# Mutating a minibinder against a Perkinsela leucine-rich repeat protein

The target is a leucine-rich repeat protein from Perkinsela sp. CCAP 1560/4.

Target sequence: MVVDGLPATMKDLRLSNNQFIGEISLESLPERLQYLDIANNQLSGAICLTSLPPALIQLFLEGNHFEGSLDLTQLPTTLQSIQLCDNIFSGTIDLGHLPPTVSHLSASNNNLSGTLRVPPSVQFTREGNTKLTLEFMPEKELF

Starting binder: PSAEEVKKIYEVFYKFADEEIKKVMDNPDSSVQDLYDLKEYLSERFDELFEVLRKRGVDEETRDEHLREFIRRWEKALNEMLRRQYQ

Predicted complex (target, then binder):
């Protein structure tokens, strides 16, 4: 699926609930894009989240066949929510570098693994990742 | 209980969950926080149901399959509500 050559002034791209297939690159999206919704298609392969448009506020990727690992350490400082649920993402994730603007991150029903610390400002969902555990308050923090 | 009986029991739970989700989604004053509060409430009911089923021999793998379906139904509503915020 190719998204090159979109107008430079575009702020919203809504392609959800279609039958798009194959891989997609988010690196050439318009710099002013604020809203990207590609949810509920048949998109596949890995997806790179380190070159997202710098004005992006909401990202909906849920309900596809995206796979591979996630790098959430270079998200735009405008981002408020990101929906990654209902894919086949795997590996560990690091939530320690989320922009302070992020209030919601959905990662349920993937193949994520490891032990995870969730910032208190983030509403995070992780159900259906059977190898993923949340770090609770360690005994050290209770002192 | 048989596999078919367990499936029917979880289907009763899903019908209950769908009805509660619909009440929140149909109320124009509802917020994303109301959905998270509902998730906590429904999760407690889900855990109580599994405790009963576990004593009757239902294993963790069956629980995990139904947890995935429960969270999928709830999260569909969450994602819809998030989309409404940016209309």
């Amino acid at each position: 699926m190719v998204v090159d050559g979109l107008p430079a002034t575009m702020k919203d791209l809504r392609l959800s609930n279609n039958q798009f297939i194959g891989e997609i690159s988010l690196e050439s999206l318009p710099e002013r894009l604020q809203y990207l919704d590609i949810a509920n298609n048949q998109l596949s392969g890995a997806i790179c989240l380190t070159s997202l448009p710098p004005a992006l506020i909401q990202l909906f990727l849920e309900g596809n066949h995206f796979e591979g690992s996630l790098d959430l350490t270079q998200l735009p400082t405008t981002l408020q929510s990101i929906q990654l649920c209902d894919n086949i993402f795997s590996g560990t994730i690091d939530l320690g570098h989320l922009p302070p603007t992020v209030s919601h991150l959905s990662a349920s029903n993937n193949n994520l693994s490891g032990t995870l610390r969730v910032p208190p400002s983030v509403q995070f969902t992780r159900e259906g990742n059977t190898k993923l555990t949340l770090e609770f308050m360690p005994e050290k923090e209770l002192f | 209980p048989s596999a078919e009986e367990v499936k029917k029991i979880y289907e009763v739970f899903y019908k209950f969950a769908d009805e509660e989700i619909k009440k929140v989604m149909d109320n124009p004053d509802s917020s994303v926080q109301d959905l998270y509060d509902l998730k906590e409430y429904l999760s407690e009911r889900f855990d109580e149901l599994f405790e009963v089923l576990r004593k009757r021999g239902v294993d963790e793998e069956t629980r995990d399959e139904h947890l995935r379906e429960f969270i999928r139904r709830w999260e569909k509503a969450l994602n819809e509500m998030l989309r409404r915020q940016y209309q």

Every structure described here, and every gain, loss or tie, is a computational estimate rather than a measurement.

## R72T and E75Y

The first mutant changes helix 3 of the binder, where Arg72 grazes the target's Asp86 and Asn109, and Glu75 lies against Cys85 while hydrogen-bonding to Ser106, Ser108 and Thr125. The pair is predicted to render the binder far less potent, so the starting design remains the current lead. No reliable bound arrangement emerges. A tyrosine probably cannot replace a carboxylate among those hydroxyls, though R72T may contribute.

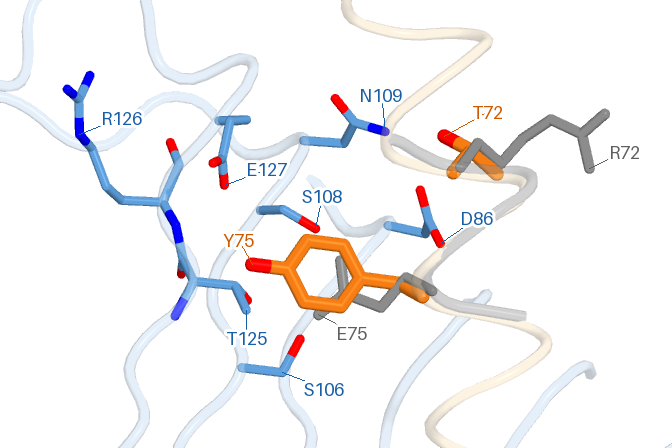
E75Y and R72T overlaid on the earlier pose near target Asp86, Ser106, Ser108 and Thr125, with old side chains gray, new ones orange and target residues blue. The close-ups each come from a single predicted structure, whose polar contacts are dashed; the discussion ignores those that don't recur across predictions.

## R72D and R83W

Binder Arg72 is peripheral, whereas Arg83 forms salt bridges with the target's Asp37 and Glu62 and rests on Phe60. When binding is modelled for this mutant, the result is a large loss relative to the current lead. It cannot be placed with confidence. Removing a positive charge from an acidic patch is a plausible cause, as is putting an aspartate near target Asp86.

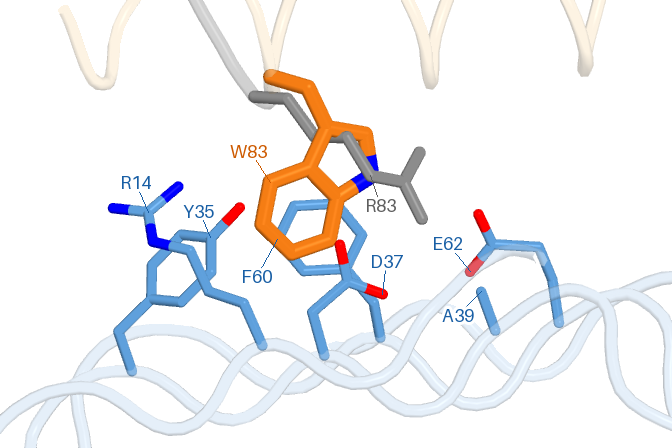
R83W overlaid on the earlier pose, with target Asp37, Phe60 and Glu62.

## K39E

Lys39, on binder helix 2, makes a salt bridge with target Glu127. Relative to the current lead, K39E is expected to make a much poorer binder. The new carboxylate sits close to that of Glu127, so attraction has presumably become repulsion. A hydrogen bond gained between binder Tyr86 and target Asp12 does not make up for it.

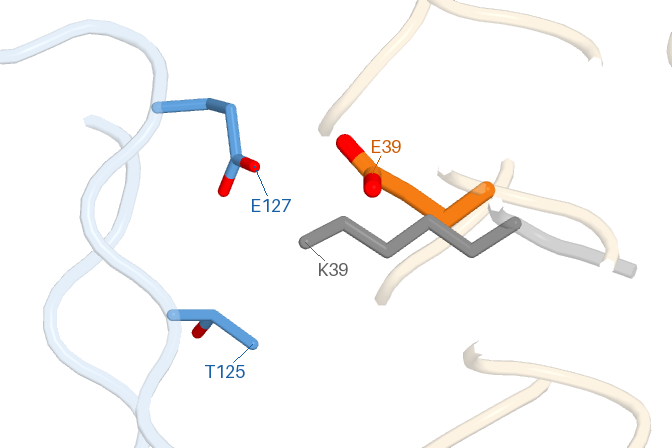
K39E beside target Thr125 and Glu127.

## N79T

Asn79, on binder helix 3, lies against the target's Glu62 and Gln83 and hydrogen-bonds to them. In predicted binding, N79T versus the current lead is a tie, and the mutation is not kept. Threonine retains the packing without the hydrogen bonds, which suggests that they add little, perhaps because water serves those partners equally well.

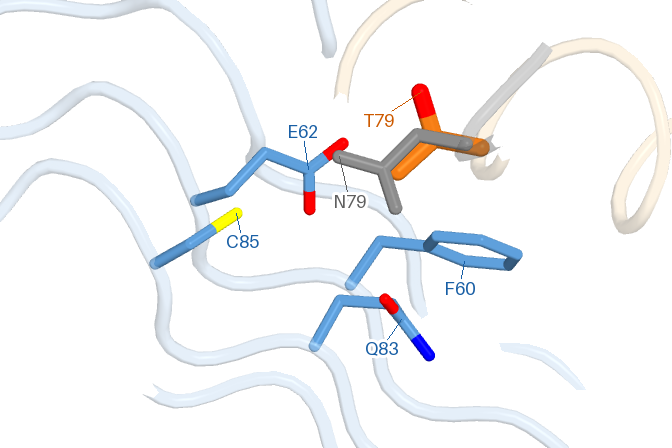
N79T among target Phe60, Glu62, Gln83 and Cys85.

## R68Q

Arg68, on binder helix 3, leans on target Asn109, shares a backbone hydrogen bond with it, and also bonds to the backbone of Gly128. The computed verdict on R68Q is that it is detrimental. Glutamine preserves the Asn109 contacts but loses the bond to Gly128, probably because it lacks arginine's reach.

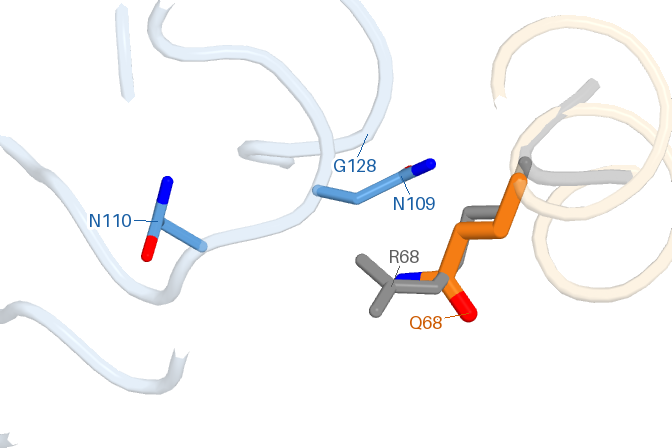
R68Q with target Asn109, Asn110 and Gly128.

## Q33N and Y86H

Gln33, on binder helix 2, hydrogen-bonds to target Gln123. Tyr86, at the end of helix 3, sits against the target's Tyr35, Ile57 and Gln58 and bonds to Gln80. Once both mutations are introduced, the modelled interaction persists at about the same strength, and the current lead stays.

Asn33 only brushes Gln123, and His86 keeps just Tyr35. Binder Leu82 gains a backbone hydrogen bond with target Gln58, while binder Tyr36 loses its bond to target His104. The lost contacts may be minor, or the changes may offset each other.

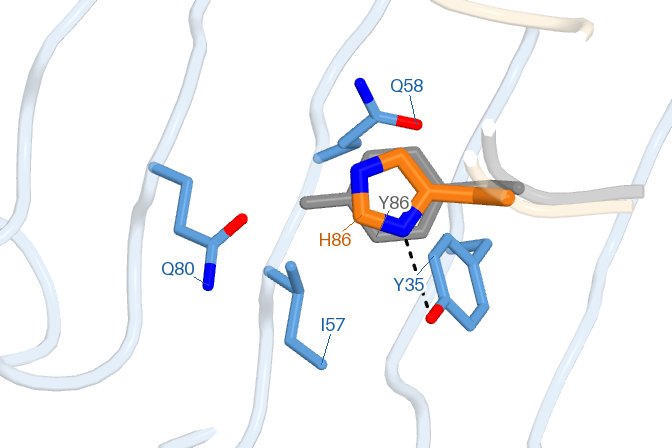
Y86H beside target Tyr35, Ile57, Gln58 and Gln80.

## M81K

Met81 lies on binder helix 3 and has no persistent contact with the target. M81K is predicted to render the binder more potent, and this mutant becomes the current lead. Lysine makes no lasting contact either, although binder Glu75 now nestles against target Ser108. The contacts do not really explain the gain, which may be indirect.

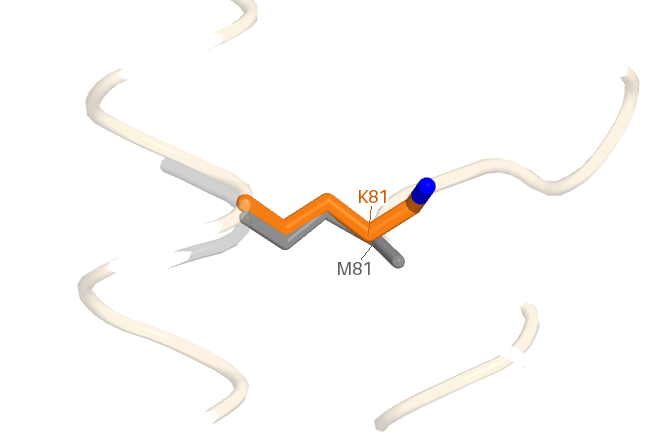
M81K, with no target residue close enough to be drawn.

## V32Y

Val32, on binder helix 2, rests against target His104. Binding computed for V32Y shows a gain over the current lead, so the mutation is carried forward with M81K. Tyrosine touches the same histidine, and binder Lys39 adds packing to its salt bridge with target Glu127. An aromatic ring may cover the imidazole better than valine does and help seat helix 2.

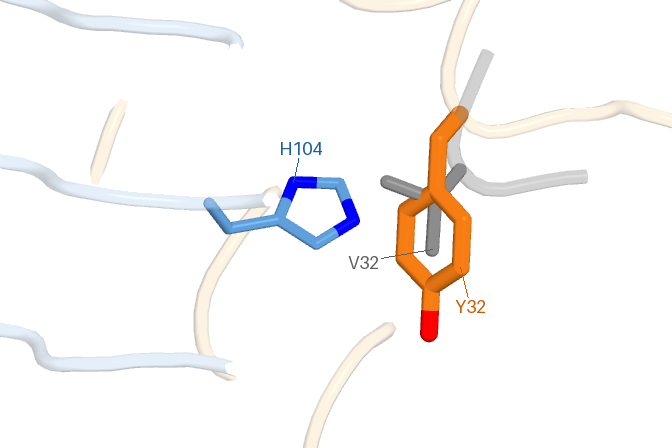
V32Y next to target His104.

## N79Q and R83N

In the current lead, Asn79 contacts the target's Glu62 and Gln83, hydrogen-bonding to the former, and Arg83 still pairs with target Asp37 and Glu62 beside Phe60. Relative to that design, these mutations make a far poorer predicted binder, with no trustworthy bound structure. Since position 79 tolerates threonine, losing the arginine's charge is the likelier cause, but neither mutation is tested alone.

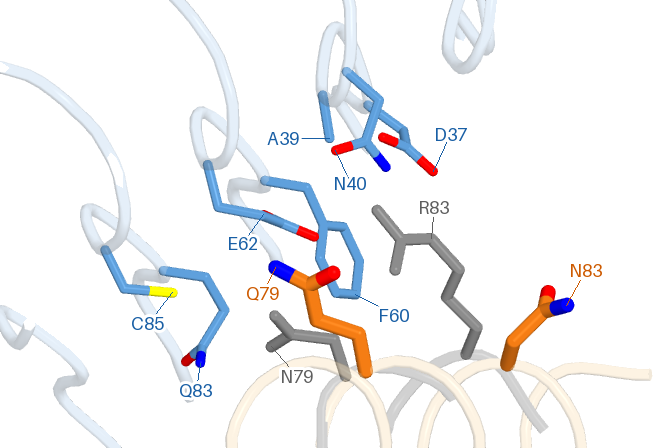
N79Q and R83N overlaid on the earlier pose, with target Asp37, Phe60, Glu62 and Gln83.

## K39F and I71Y

Binder Lys39 and Ile71 converge on target Glu127 from helices 2 and 3, and the isoleucine also touches target Ser108. Set this double mutant against the current lead, and the predicted advantage goes heavily to the lead. Its placement is too uncertain to read contacts from. Phenylalanine cannot form the salt bridge, and the added rings may crowd the site.

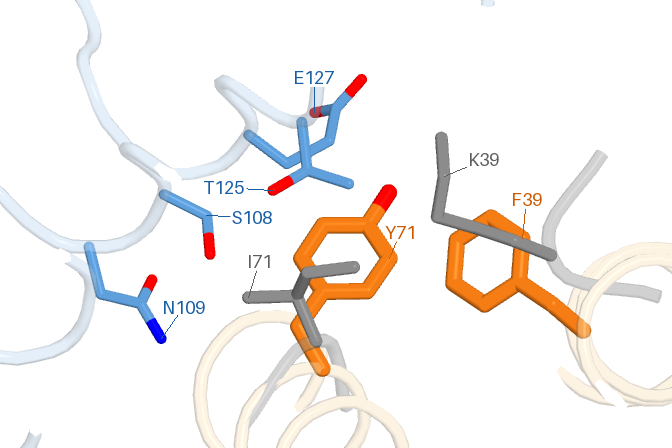
K39F and I71Y near target Ser108, Asn109, Thr125 and Glu127.

## I71R

Here binder Ile71, which fits against the target's Ser108 and Glu127, is changed alone. The computed verdict is strongly detrimental, and no convincing complex is obtained. A positive charge near Glu127 looks attractive, but binder Lys39 already supplies one. The position probably needs a compact nonpolar side chain, which would also fit the result with tyrosine.

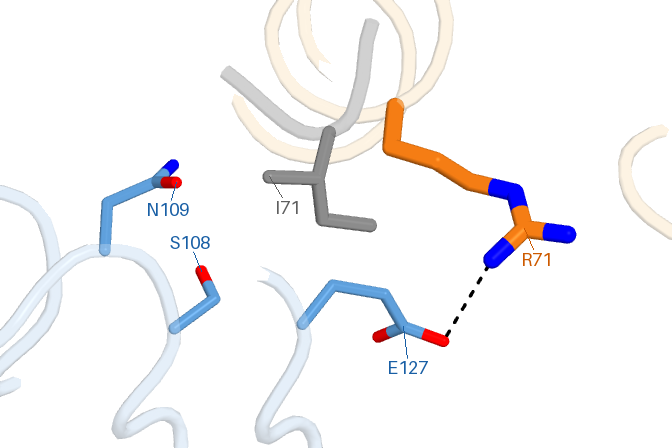
I71R with target Ser108, Asn109 and Glu127.

## K39H

This mutation replaces the binder lysine that lies along target Glu127 and pairs with its charge. Once K39H is introduced, the predicted interaction weakens sharply. Histidine scarcely reaches Glu127. Binder Ile71 trades target Ser108 for Asn109, and binder Asp64 and Glu75 lose their packing against target Thr130 and Thr125, respectively. Histidine is shorter and mostly neutral, so, like glutamate and phenylalanine, it points to a need for a long, positive side chain.

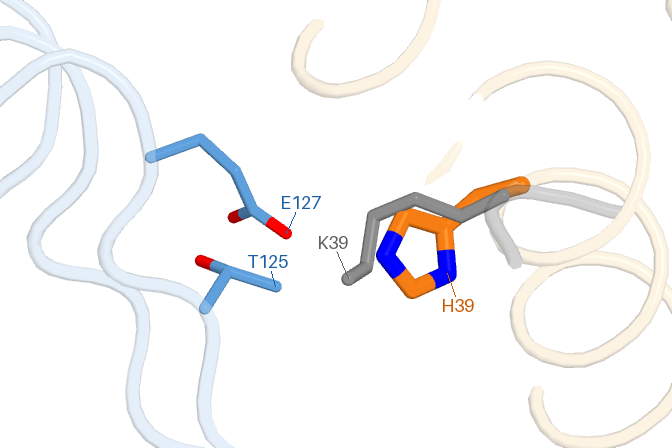
K39H beside target Thr125 and Glu127.

## L67Y

Leu67, on binder helix 3, makes only glancing contact with target Gly128. L67Y is expected to render the binder much less potent. Tyrosine reaches target Glu127 and binder Arg72 settles against target Asp86, but the binder's Gln33, Asp64 and Ile71 lose their respective interactions with Gln123, Thr130 and Ser108. The larger ring seems to gain its contact by nudging the rest of the interface out of register.

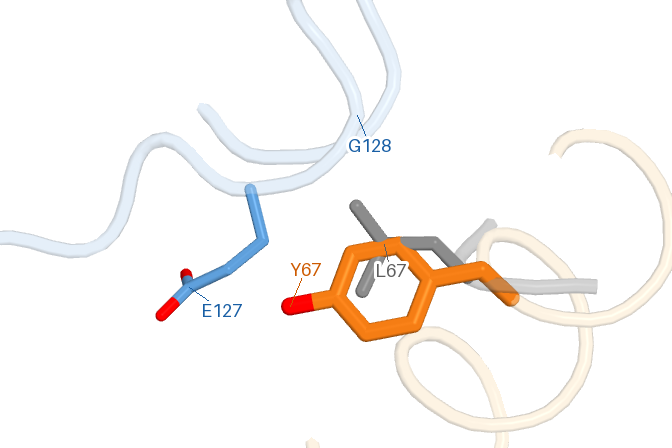
L67Y near target Glu127 and Gly128.

## R68S and L82M

Binder Arg68 holds the target's Asn109 and Gly128, while Leu82, further along helix 3, sits on target Phe60, Gln83 and His104. Modelled binding for this mutant shows a large loss against the current lead. Serine hydrogen-bonds to Asn109 but gives up Gly128, and methionine keeps leucine's partners while adding Ser81. Binder Lys39 loses its packing against target Glu127, as do Ile71 and Glu75 against target Ser108. Given R68Q, shortening the arginine is a reasonable suspect, though L82M may share the blame.

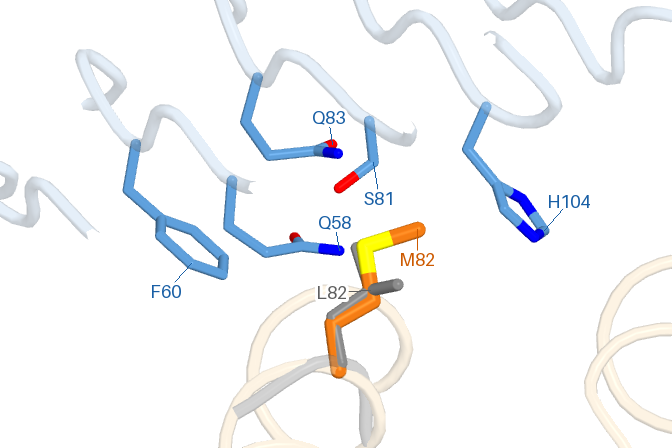
L82M among target Phe60, Ser81, Gln83 and His104.

## L78Y

Leu78, on binder helix 3, just skims the target's Gln83, His104 and Ser106. Relative to the current lead, L78Y makes a poorer predicted binder. Tyrosine hydrogen-bonds to target His104 and Gln123, while binder Gln33 loses its bond to Gln123 and binder Tyr36 loses both bonding and packing with His104. The new ring appears to compete for partners already engaged. Those hydrogen bonds also vanish in the neutral Q33N and Y86H mutant, so crowding or lost packing may matter more.

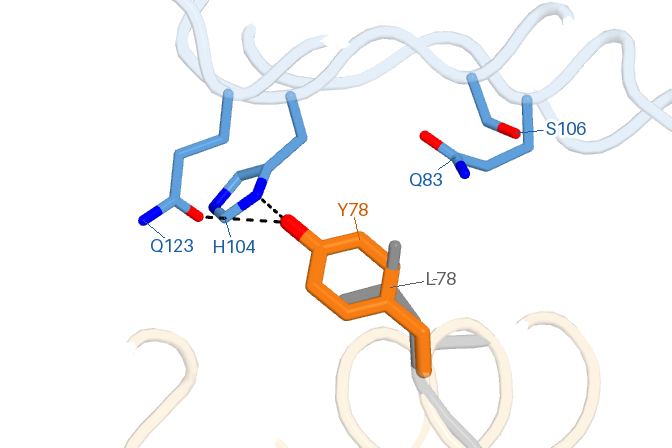
L78Y with target Gln83, His104, Ser106 and Gln123.

## V12E and Y86W

Val12, on binder helix 1, makes no lasting contact with the target. Binder Tyr86 now rests on target Tyr35 and Gln58, bonds to Gln80, and has a backbone hydrogen bond with Arg14. In predicted binding, the advantage goes to the mutant, which becomes the current lead.

Binder Glu12 likewise has no steady partner. Trp86 exchanges the earlier hydrogen bonds for one to target Asp12 and spreads across Gln34, Tyr35, Ile57 and Gln58. The broader indole is a plausible explanation, but M81K shows that a residue without contacts can matter, so the credit stays with the pair.

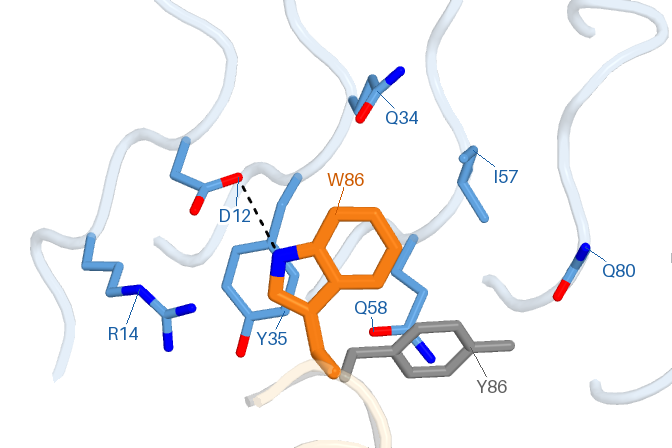
Y86W with target Asp12, Gln34, Tyr35, Ile57 and Gln58.

## The design with V12E, V32Y, M81K and Y86W

The best design overall carries these four mutations. It is predicted to bind far better than the starting binder, and its interface is modelled with confidence.

Final binder: PSAEEVKKIYEEFYKFADEEIKKVMDNPDSSYQDLYDLKEYLSERFDELFEVLRKRGVDEETRDEHLREFIRRWEKALNEKLRRQWQ

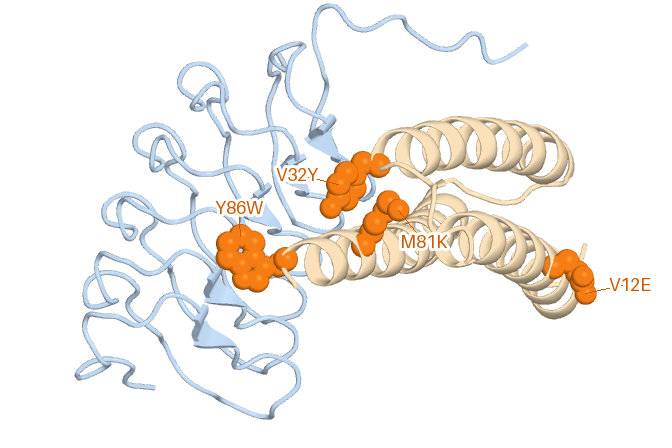
The whole final complex, with the target pale blue, the binder pale orange and the side chains that differ from the start as orange spheres.

## What this target wants from a binder

The predictions favor a binder that lays helices 2 and 3 across the target's strands and adjoining loops, meeting acidic residues with long, positive side chains. The clearest case is Lys39 against target Glu127. Single mutations also support a compact, nonpolar Ile71 and an Arg68 long enough to reach the backbone of target Gly128. Glu75 among the target's hydroxyls and Arg83 at target Asp37 and Glu62 look important too, though that evidence comes only from double mutants.

Aromatic residues are favored toward one end of the interface: Tyr32 on target His104 and, in company with V12E, Trp86 around target Tyr35. Lysine is preferred to methionine at binder position 81 despite having no steady contact, and position 79 accepts threonine.

The predictions argue against removing the positive charge at binder position 39, shortening Arg68, or putting larger side chains at 67, 71 and 78. At 67 and 78, tyrosine makes new contacts but displaces existing ones, so judge each mutation by its effect on the whole interface.